Interviewer: A phenylalanine on one strand of the target sits among tyrosines and acidic residues at the binding site. The target is a DUF551 domain-containing protein from Cronobacter sakazakii, and the design is a 76-residue minibinder.

Target sequence: MEWIKCSERMPPDETPVLVNFNGEPRIGEIRWDHPTNEESYQSFRYWDCPYNDGQSWEVFDITHWMPLPAMPAE

Starting binder: GISPVAQALVRIIRDAALRGVRATEEQARIIRRNLEIIARRNPGKSPAEIAAALRKEAKKRVRYIRHLARLEERAQ

How do they meet?

Designer: Every structure and outcome here is a computer prediction, with no laboratory measurement behind it. That phenylalanine is target F44, and binder R63 and H67 rest against it. Both belong to the binder's third helix, which supplies most of the starting interface.

Interviewer: The first trial is V10I/E25P, in binder helices 1 and 2, where neither residue steadily touches the target. What is your best estimate: does it strengthen, weaken or preserve binding?

Designer: Strengthens, by this estimate, so it becomes the baseline. The new residues make no steady contact either, but binder I2 now lies against target N37, and binder E57 hydrogen-bonds to it. The effect may come through the binder's own shape, and neither substitution can be credited alone.

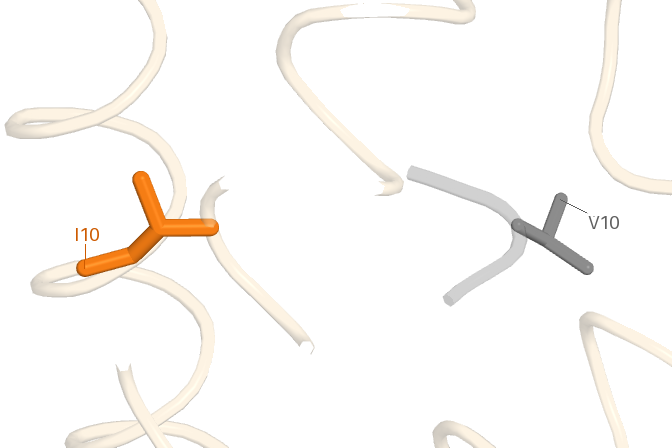
The binder's V10I site, with the old side chain gray and the new one orange; target residues, blue in close-ups, are too distant to appear. In every panel, a dashed line is a polar contact in that particular model; the text counts only contacts that most of the models share.

Interviewer: Binder K59, in helix 3, forms a salt bridge with target D53. Is the K59P variant a stronger binder?

Designer: No, it is predicted to be far weaker, with no reliable placement on the target. Proline removes the charge and probably disrupts the helix, since it lacks a backbone hydrogen-bond donor.

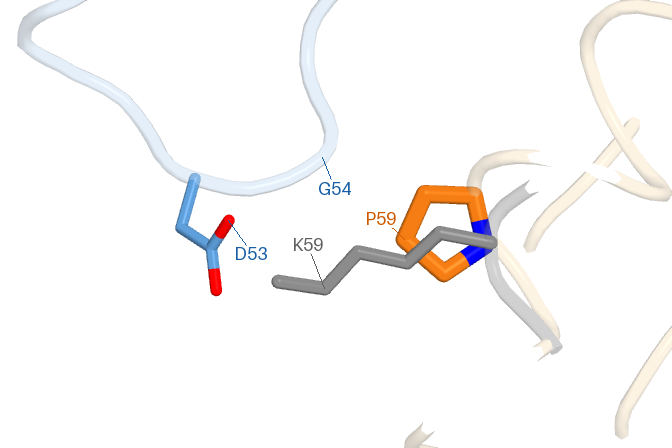
Binder K59P beside target D53 and G54.

Interviewer: On the same helix, E57 hydrogen-bonds to target T36 and N37 but sits near the like charge of target E39. Is E57T an upgrade?

Designer: No, a large predicted downgrade. Threonine makes no steady contact, and the packing of binder I2 on N37 and binder K60 on T36 disappears. Reaching this target loop seems to matter more than relieving the repulsion.

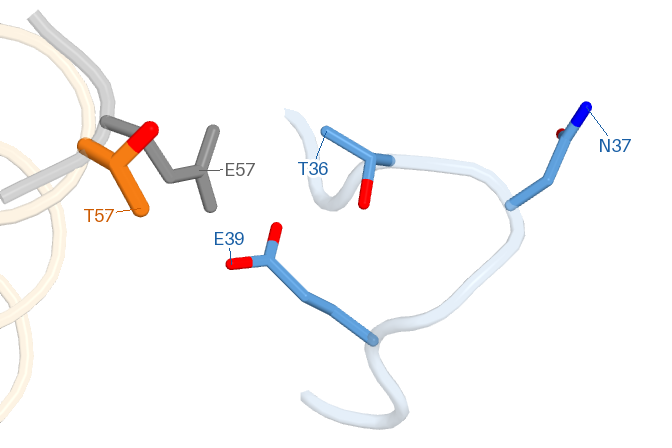
Binder E57T with target T36, N37 and E39.

Interviewer: Binder K60 and R63 both form salt bridges with target D33. K60 also touches target T36 and hydrogen-bonds to Y41 and the H34 backbone, while R63 lies against F44 and Y46. Is K60Q/R63L expected to increase affinity?

Designer: No, a decrease is expected. Q60 hydrogen-bonds to D33, and L63 packs against target F44, Y46, S56 and W57. The binder shifts, gaining a salt bridge from its R66 to target D61 but losing E57's hydrogen bonds. The new contacts apparently cannot replace the charge pairing and loop contacts.

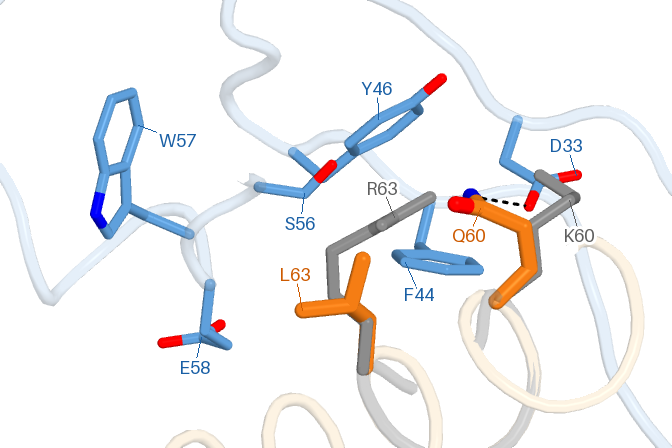
Binder K60Q/R63L among target D33, F44, Y46, S56, W57 and E58.

Interviewer: Binder H67 packs against target F44 and E58 and hydrogen-bonds to E58. Would you estimate that H67W strengthens, weakens or preserves binding?

Designer: Weakens it greatly, by this estimate. Tryptophan touches target Q42, F44 and F60, and contacts appear elsewhere, including a salt bridge from binder R70 to E58. But position 67 loses its own bond to E58, which suggests that extra surface is a poor trade for a well-placed polar group.

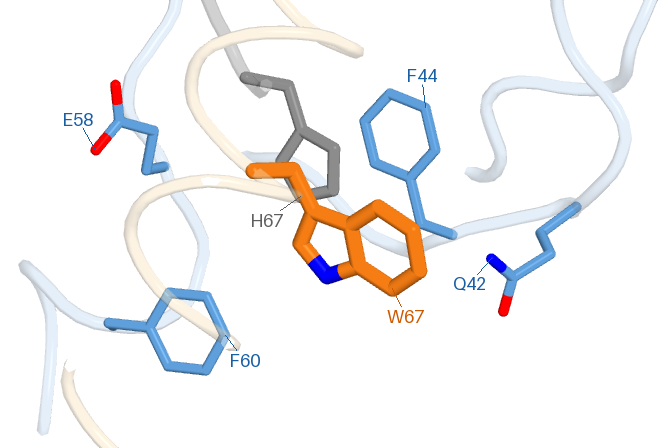
Binder H67W with target Q42, F44, E58 and F60.

Interviewer: Further along helix 3, R70 rests on target E58 and F60 and pairs with D61, while binder K60 pairs with target D33. Is the K60E/R70A variant a stronger binder?

Designer: No, it is modelled as much weaker, and no dependable binding arrangement emerges. Glutamate would face the negative D33, and alanine cannot pair with D61. Either could be responsible.

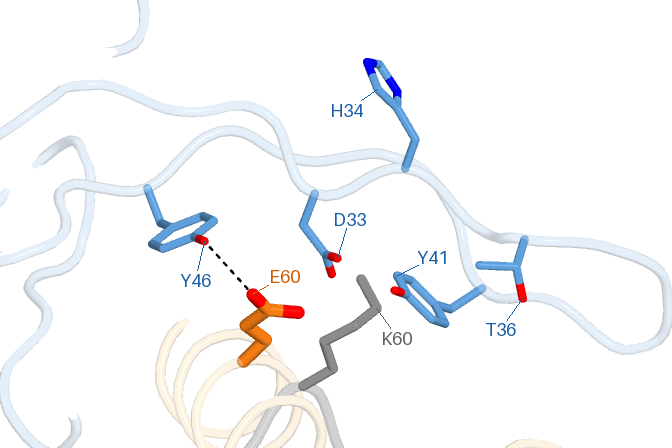
Binder K60E with target D33, H34, T36, Y41 and Y46.

Interviewer: Binder A48, in helix 3, has no steady contact with the target. Is A48E an upgrade?

Designer: No, more of a sidegrade in the prediction, so it is not kept. Glutamate finds no steady partner either, which may be why it is tolerated, although binder E57 loses its hydrogen bond to target N37.

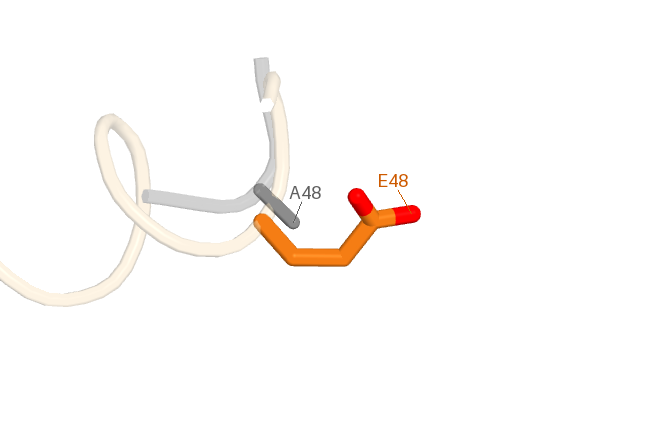
Binder A48E, with no target residue near enough to draw.

Interviewer: K59A/H67Y replaces the binder's partner for target D53 and its histidine against target F44 and E58. Should affinity increase?

Designer: No, a decrease is expected. A59 has no steady contact, and Y67 packs against target F44 and F60 without bonding to E58. Binder R70 picks up a salt bridge to E58, but the lost polar contacts probably outweigh it. The two substitutions' shares cannot be separated.

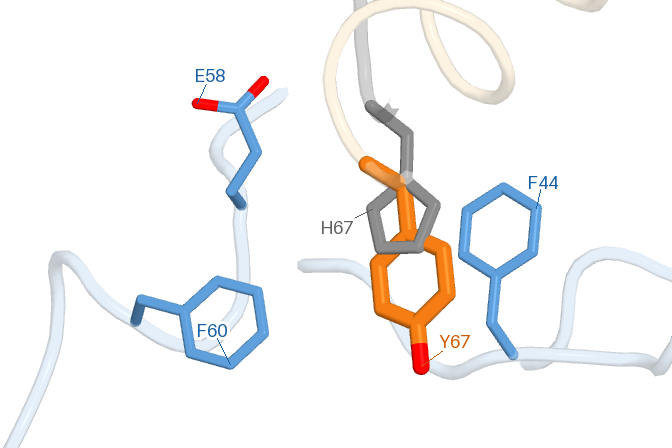
Binder H67Y with target F44, E58 and F60.

Interviewer: H67N puts a smaller polar residue in place of that ring against F44 and E58. Does it strengthen, weaken or preserve binding?

Designer: Weakens it sharply, by this estimate, leaving the binder's position uncertain. Asparagine can form hydrogen bonds, so polarity alone seems insufficient. Histidine's reach and flat ring may both be needed.

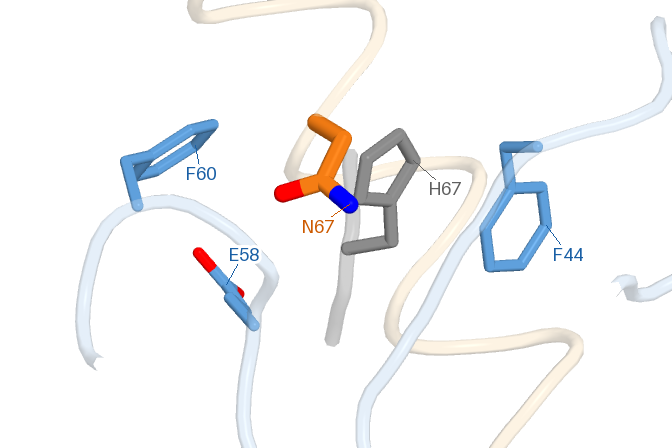
Binder H67N with target F44, E58 and F60.

Interviewer: Binder E57 bonds to target T36 and N37, and binder R70 meets target E58, F60 and D61. Is the E57K/R70H variant a stronger binder?

Designer: No, it is predicted to be far weaker, with no convincing complex. Lysine might suit nearby target E39, but it cannot accept hydrogen bonds as glutamate does. The mostly neutral histidine is also likely a poor partner for D61.

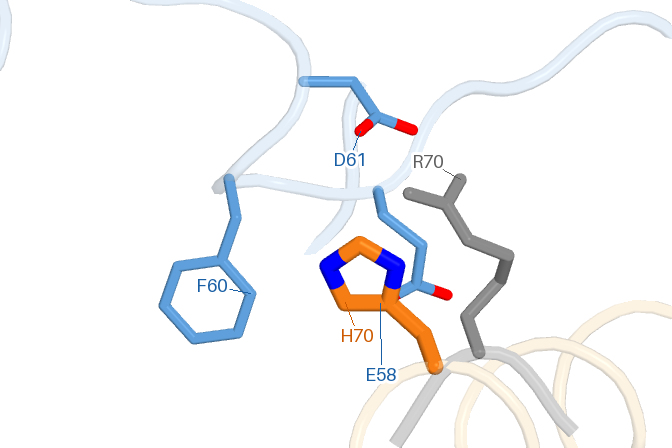
Binder R70H with target E58, F60 and D61.

Interviewer: Binder R63 and H67 share target F44 and also engage target D33 and E58, respectively. Is R63K/H67R an upgrade?

Designer: No, a severe computed downgrade, with no trustworthy contacts to inspect. Both new residues are positive, so facing acids with the opposite charge seems not to be enough. Lysine lacks arginine's flat end for lying on aromatic rings, and arginine at 67 may be too long.

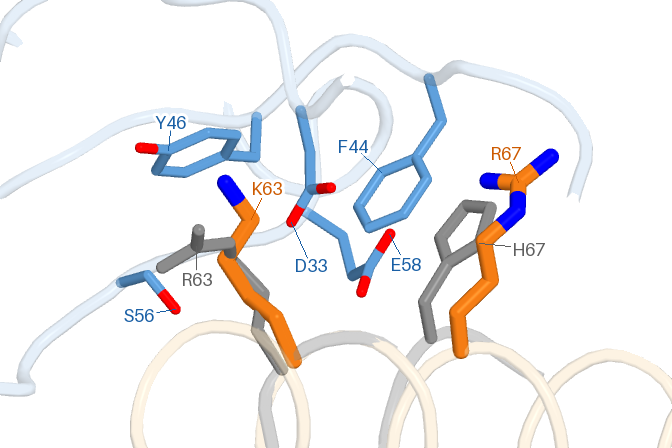
Binder R63K/H67R among target D33, F44, Y46, S56 and E58.

Interviewer: H67F keeps a ring where histidine touches target F44 and E58. Is it expected to increase affinity?

Designer: No, a decrease is expected, though a smaller one than with tryptophan or asparagine. F67 packs against target F44 and F60, binder L71 reaches F60, and binder R70 pairs with E58. Phenylalanine plausibly does the packing part of histidine's job, but it cannot hydrogen-bond to E58.

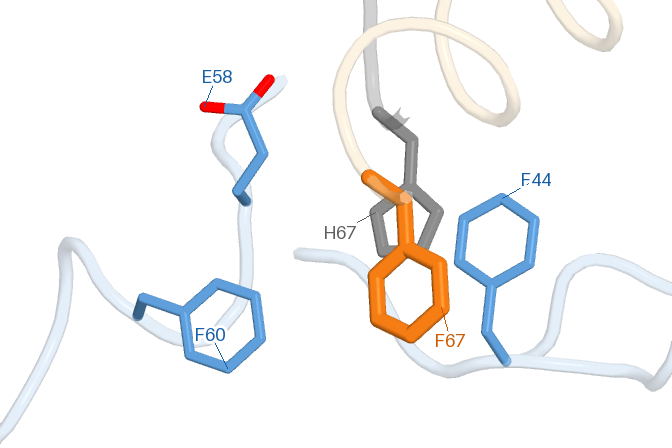
Binder H67F with target F44, E58 and F60.

Interviewer: Binder R63 and R70 pair with target D33 and D61, respectively, and each leans on aromatic side chains. What is your estimate for R63S/R70Y: strengthened, weakened or preserved binding?

Designer: Greatly weakened, by this estimate, and the binder has no clear seat. Serine is short, and neither replacement is charged. Arginine may suit these spots because it both packs and forms salt bridges.

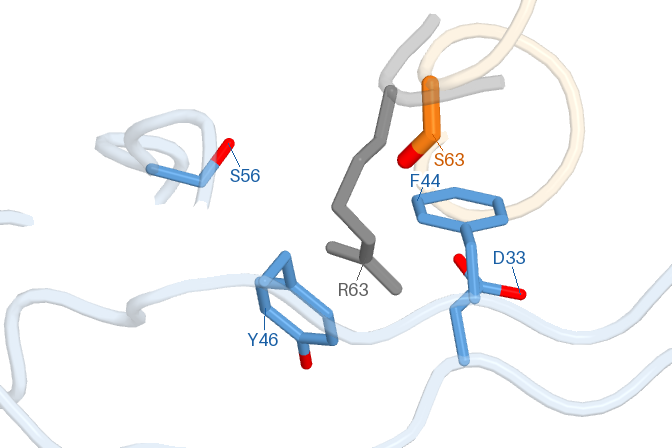
Binder R63S with target D33, F44, Y46 and S56.

Interviewer: E57D/K59R keeps both charges, at the binder positions that contact target T36 and N37, and target D53. Is this variant a stronger binder?

Designer: No, it is computed to be much weaker, without a credible docking position. Aspartate may be too short to reach the loop, or arginine may fit poorly beside D53. This trial cannot tell which.

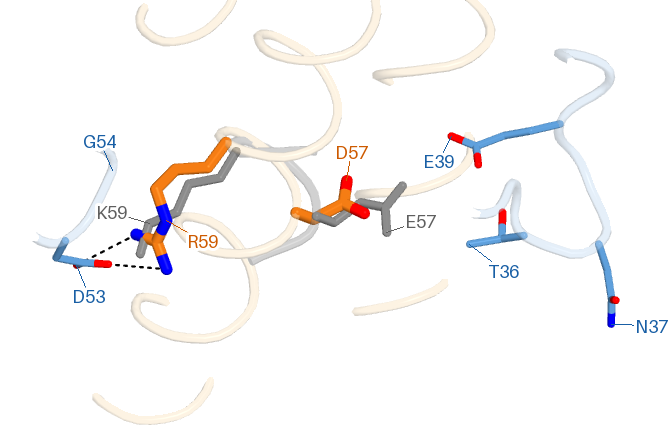
Binder E57D/K59R with target T36, N37, E39, D53 and G54.

Interviewer: E57N offers a neutral amide in place of the glutamate bonded to target T36 and N37. Is it an upgrade?

Designer: No, a large predicted downgrade, and the complex is again poorly defined. Like threonine and aspartate, asparagine is shorter than glutamate. I infer that this position needs a hydrogen-bond acceptor with enough reach.

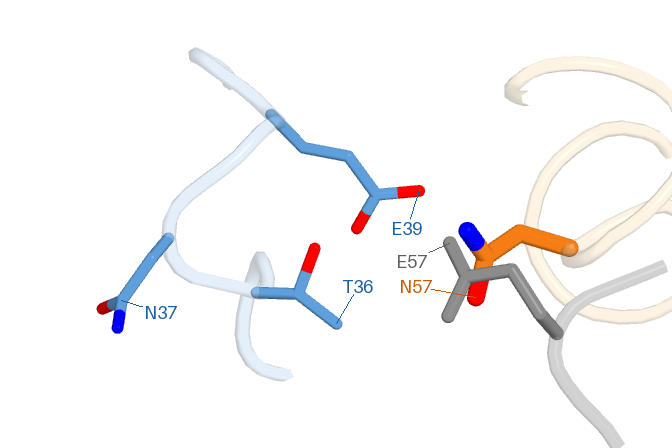
Binder E57N with target T36, N37 and E39.

Interviewer: Binder E26, in helix 2, has no steady target contact, while R70 touches target E58 and F60 and pairs with D61. Is E26K/R70H expected to raise affinity?

Designer: No, a large drop is expected. K26 makes no steady contact, and H70 keeps the packing but loses the salt bridge. Binder E57's hydrogen bonds vanish too. Losing the link to D61 is a likely cause, though E26K may contribute.

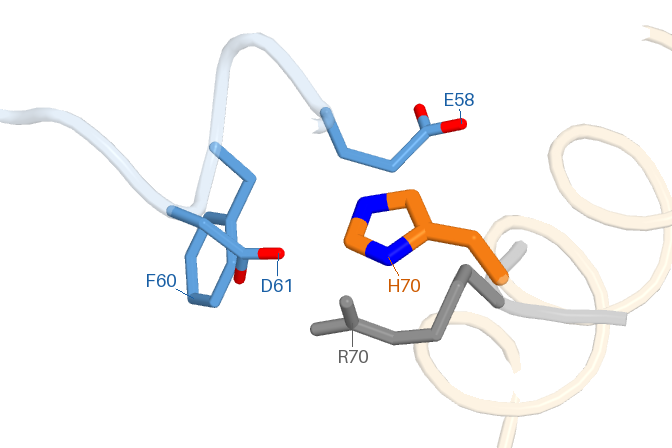
Binder R70H beside target E58, F60 and D61.

Interviewer: Binder N34, also in helix 2, has no lasting contact with the target. By your best estimate, does N34D strengthen, weaken or preserve binding?

Designer: Strengthens, by this estimate, and it joins V10I/E25P in the baseline. D34 hydrogen-bonds to target S40, while binder I38 and R61 settle against target T36 and Y41, respectively. Binder I2 and E57 lose their contacts with N37, as does K60 with T36. The carboxylate, a strong hydrogen-bond acceptor, probably helps fasten helix 2 to this loop.

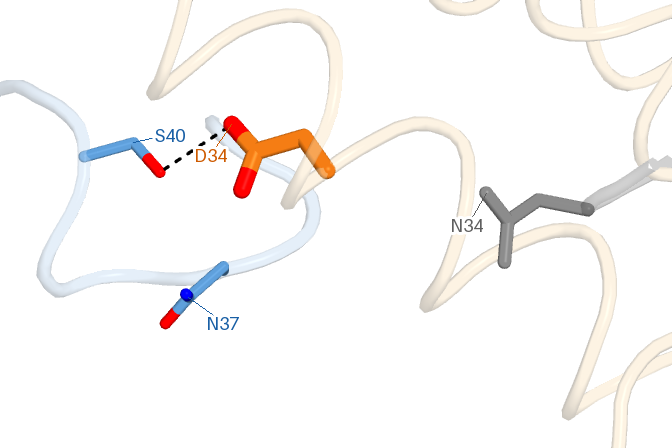
Binder N34D with target N37 and S40.

Interviewer: On that baseline, K59F/H67T replaces the lysine paired with target D53 and the histidine against target F44 and E58. Is it a stronger binder?

Designer: No, it is predicted to be far weaker, with no well-defined binding mode. Phenylalanine cannot form the salt bridge, and threonine is probably too small to span F44 and E58.

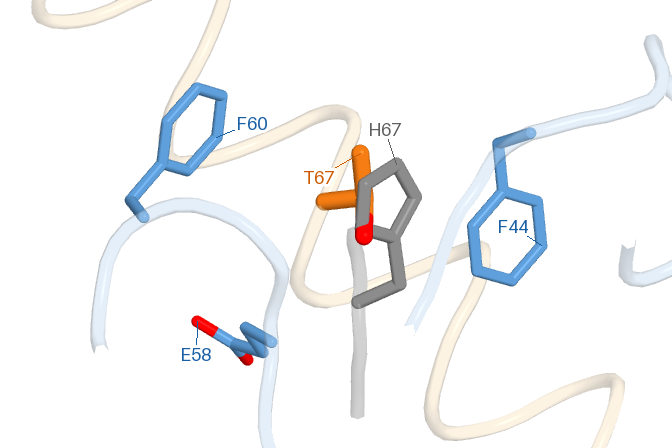
Binder H67T with target F44, E58 and F60.

Interviewer: In helix 3, Y64 packs against target Y41 and F44, while A48 still has no steady partner. Is A48E/Y64L an upgrade?

Designer: Yes, a predicted upgrade, and both substitutions are kept. L64 touches the same rings, and E48 makes no steady contact. A48E alone changed little on the earlier baseline, which points toward leucine without proving it. Leucine may fit more comfortably, but the unchanged contacts do not explain the gain.

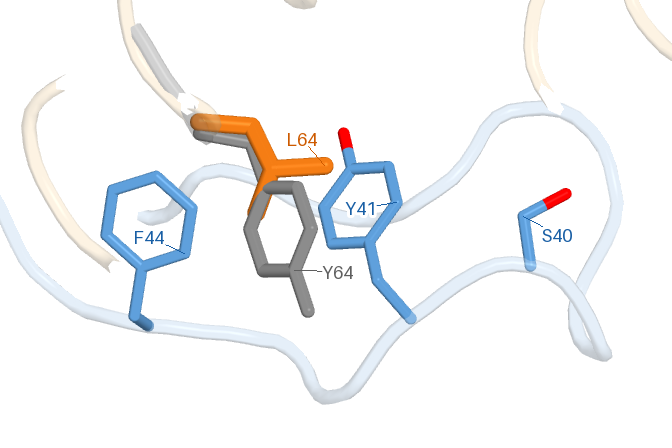
Binder Y64L with target S40, Y41 and F44.

Interviewer: Which design comes out best overall?

Designer: The one carrying V10I/E25P/N34D/A48E/Y64L. It is predicted to bind far better than the start, and its interface is modelled with confidence.

Final binder: GISPVAQALIRIIRDAALRGVRATPEQARIIRRDLEIIARRNPGKSPEEIAAALRKEAKKRVRLIRHLARLEERAQ

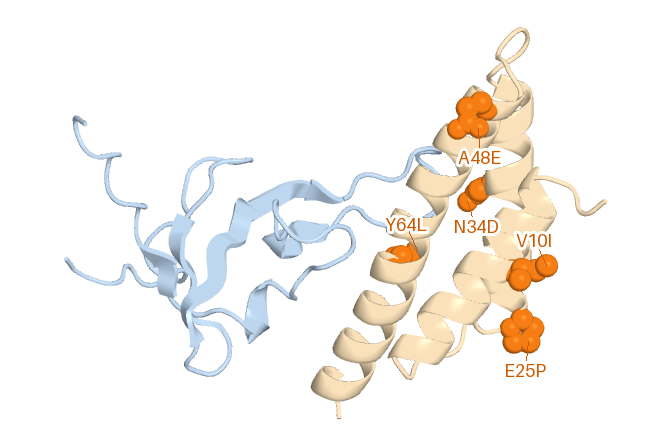
The whole final complex, with the target pale blue, the binder pale orange and the side chains that differ from the start as orange spheres.

Interviewer: So what does this target want from a binder?

Designer: The predictions favor a helix that matches the target's acids with positive side chains: K59 for target D53, K60 and R63 for D33, and R70 for D61. Those arginines also lie against the target's aromatic rings, R63 on F44 and Y46, and R70 on F60. At binder position 67 they favor histidine, which combines packing on F44 with a hydrogen bond to E58. At 64, a compact hydrophobic leucine appears to suit target Y41 and F44.

For the target loop from T36 to S40, they favor hydrogen-bond acceptors: glutamate at binder position 57 for T36, and aspartate at 34, which in the final design bonds to both N37 and S40. Binder I38 and R41 support that grip.

They argue against proline within the binding helix, shorter residues at 57, removing or reversing the paired positive charges, and trading histidine's hydrogen bond for a bigger ring. Even substitutions that keep the charge can fare badly here, so length and shape appear to matter as well.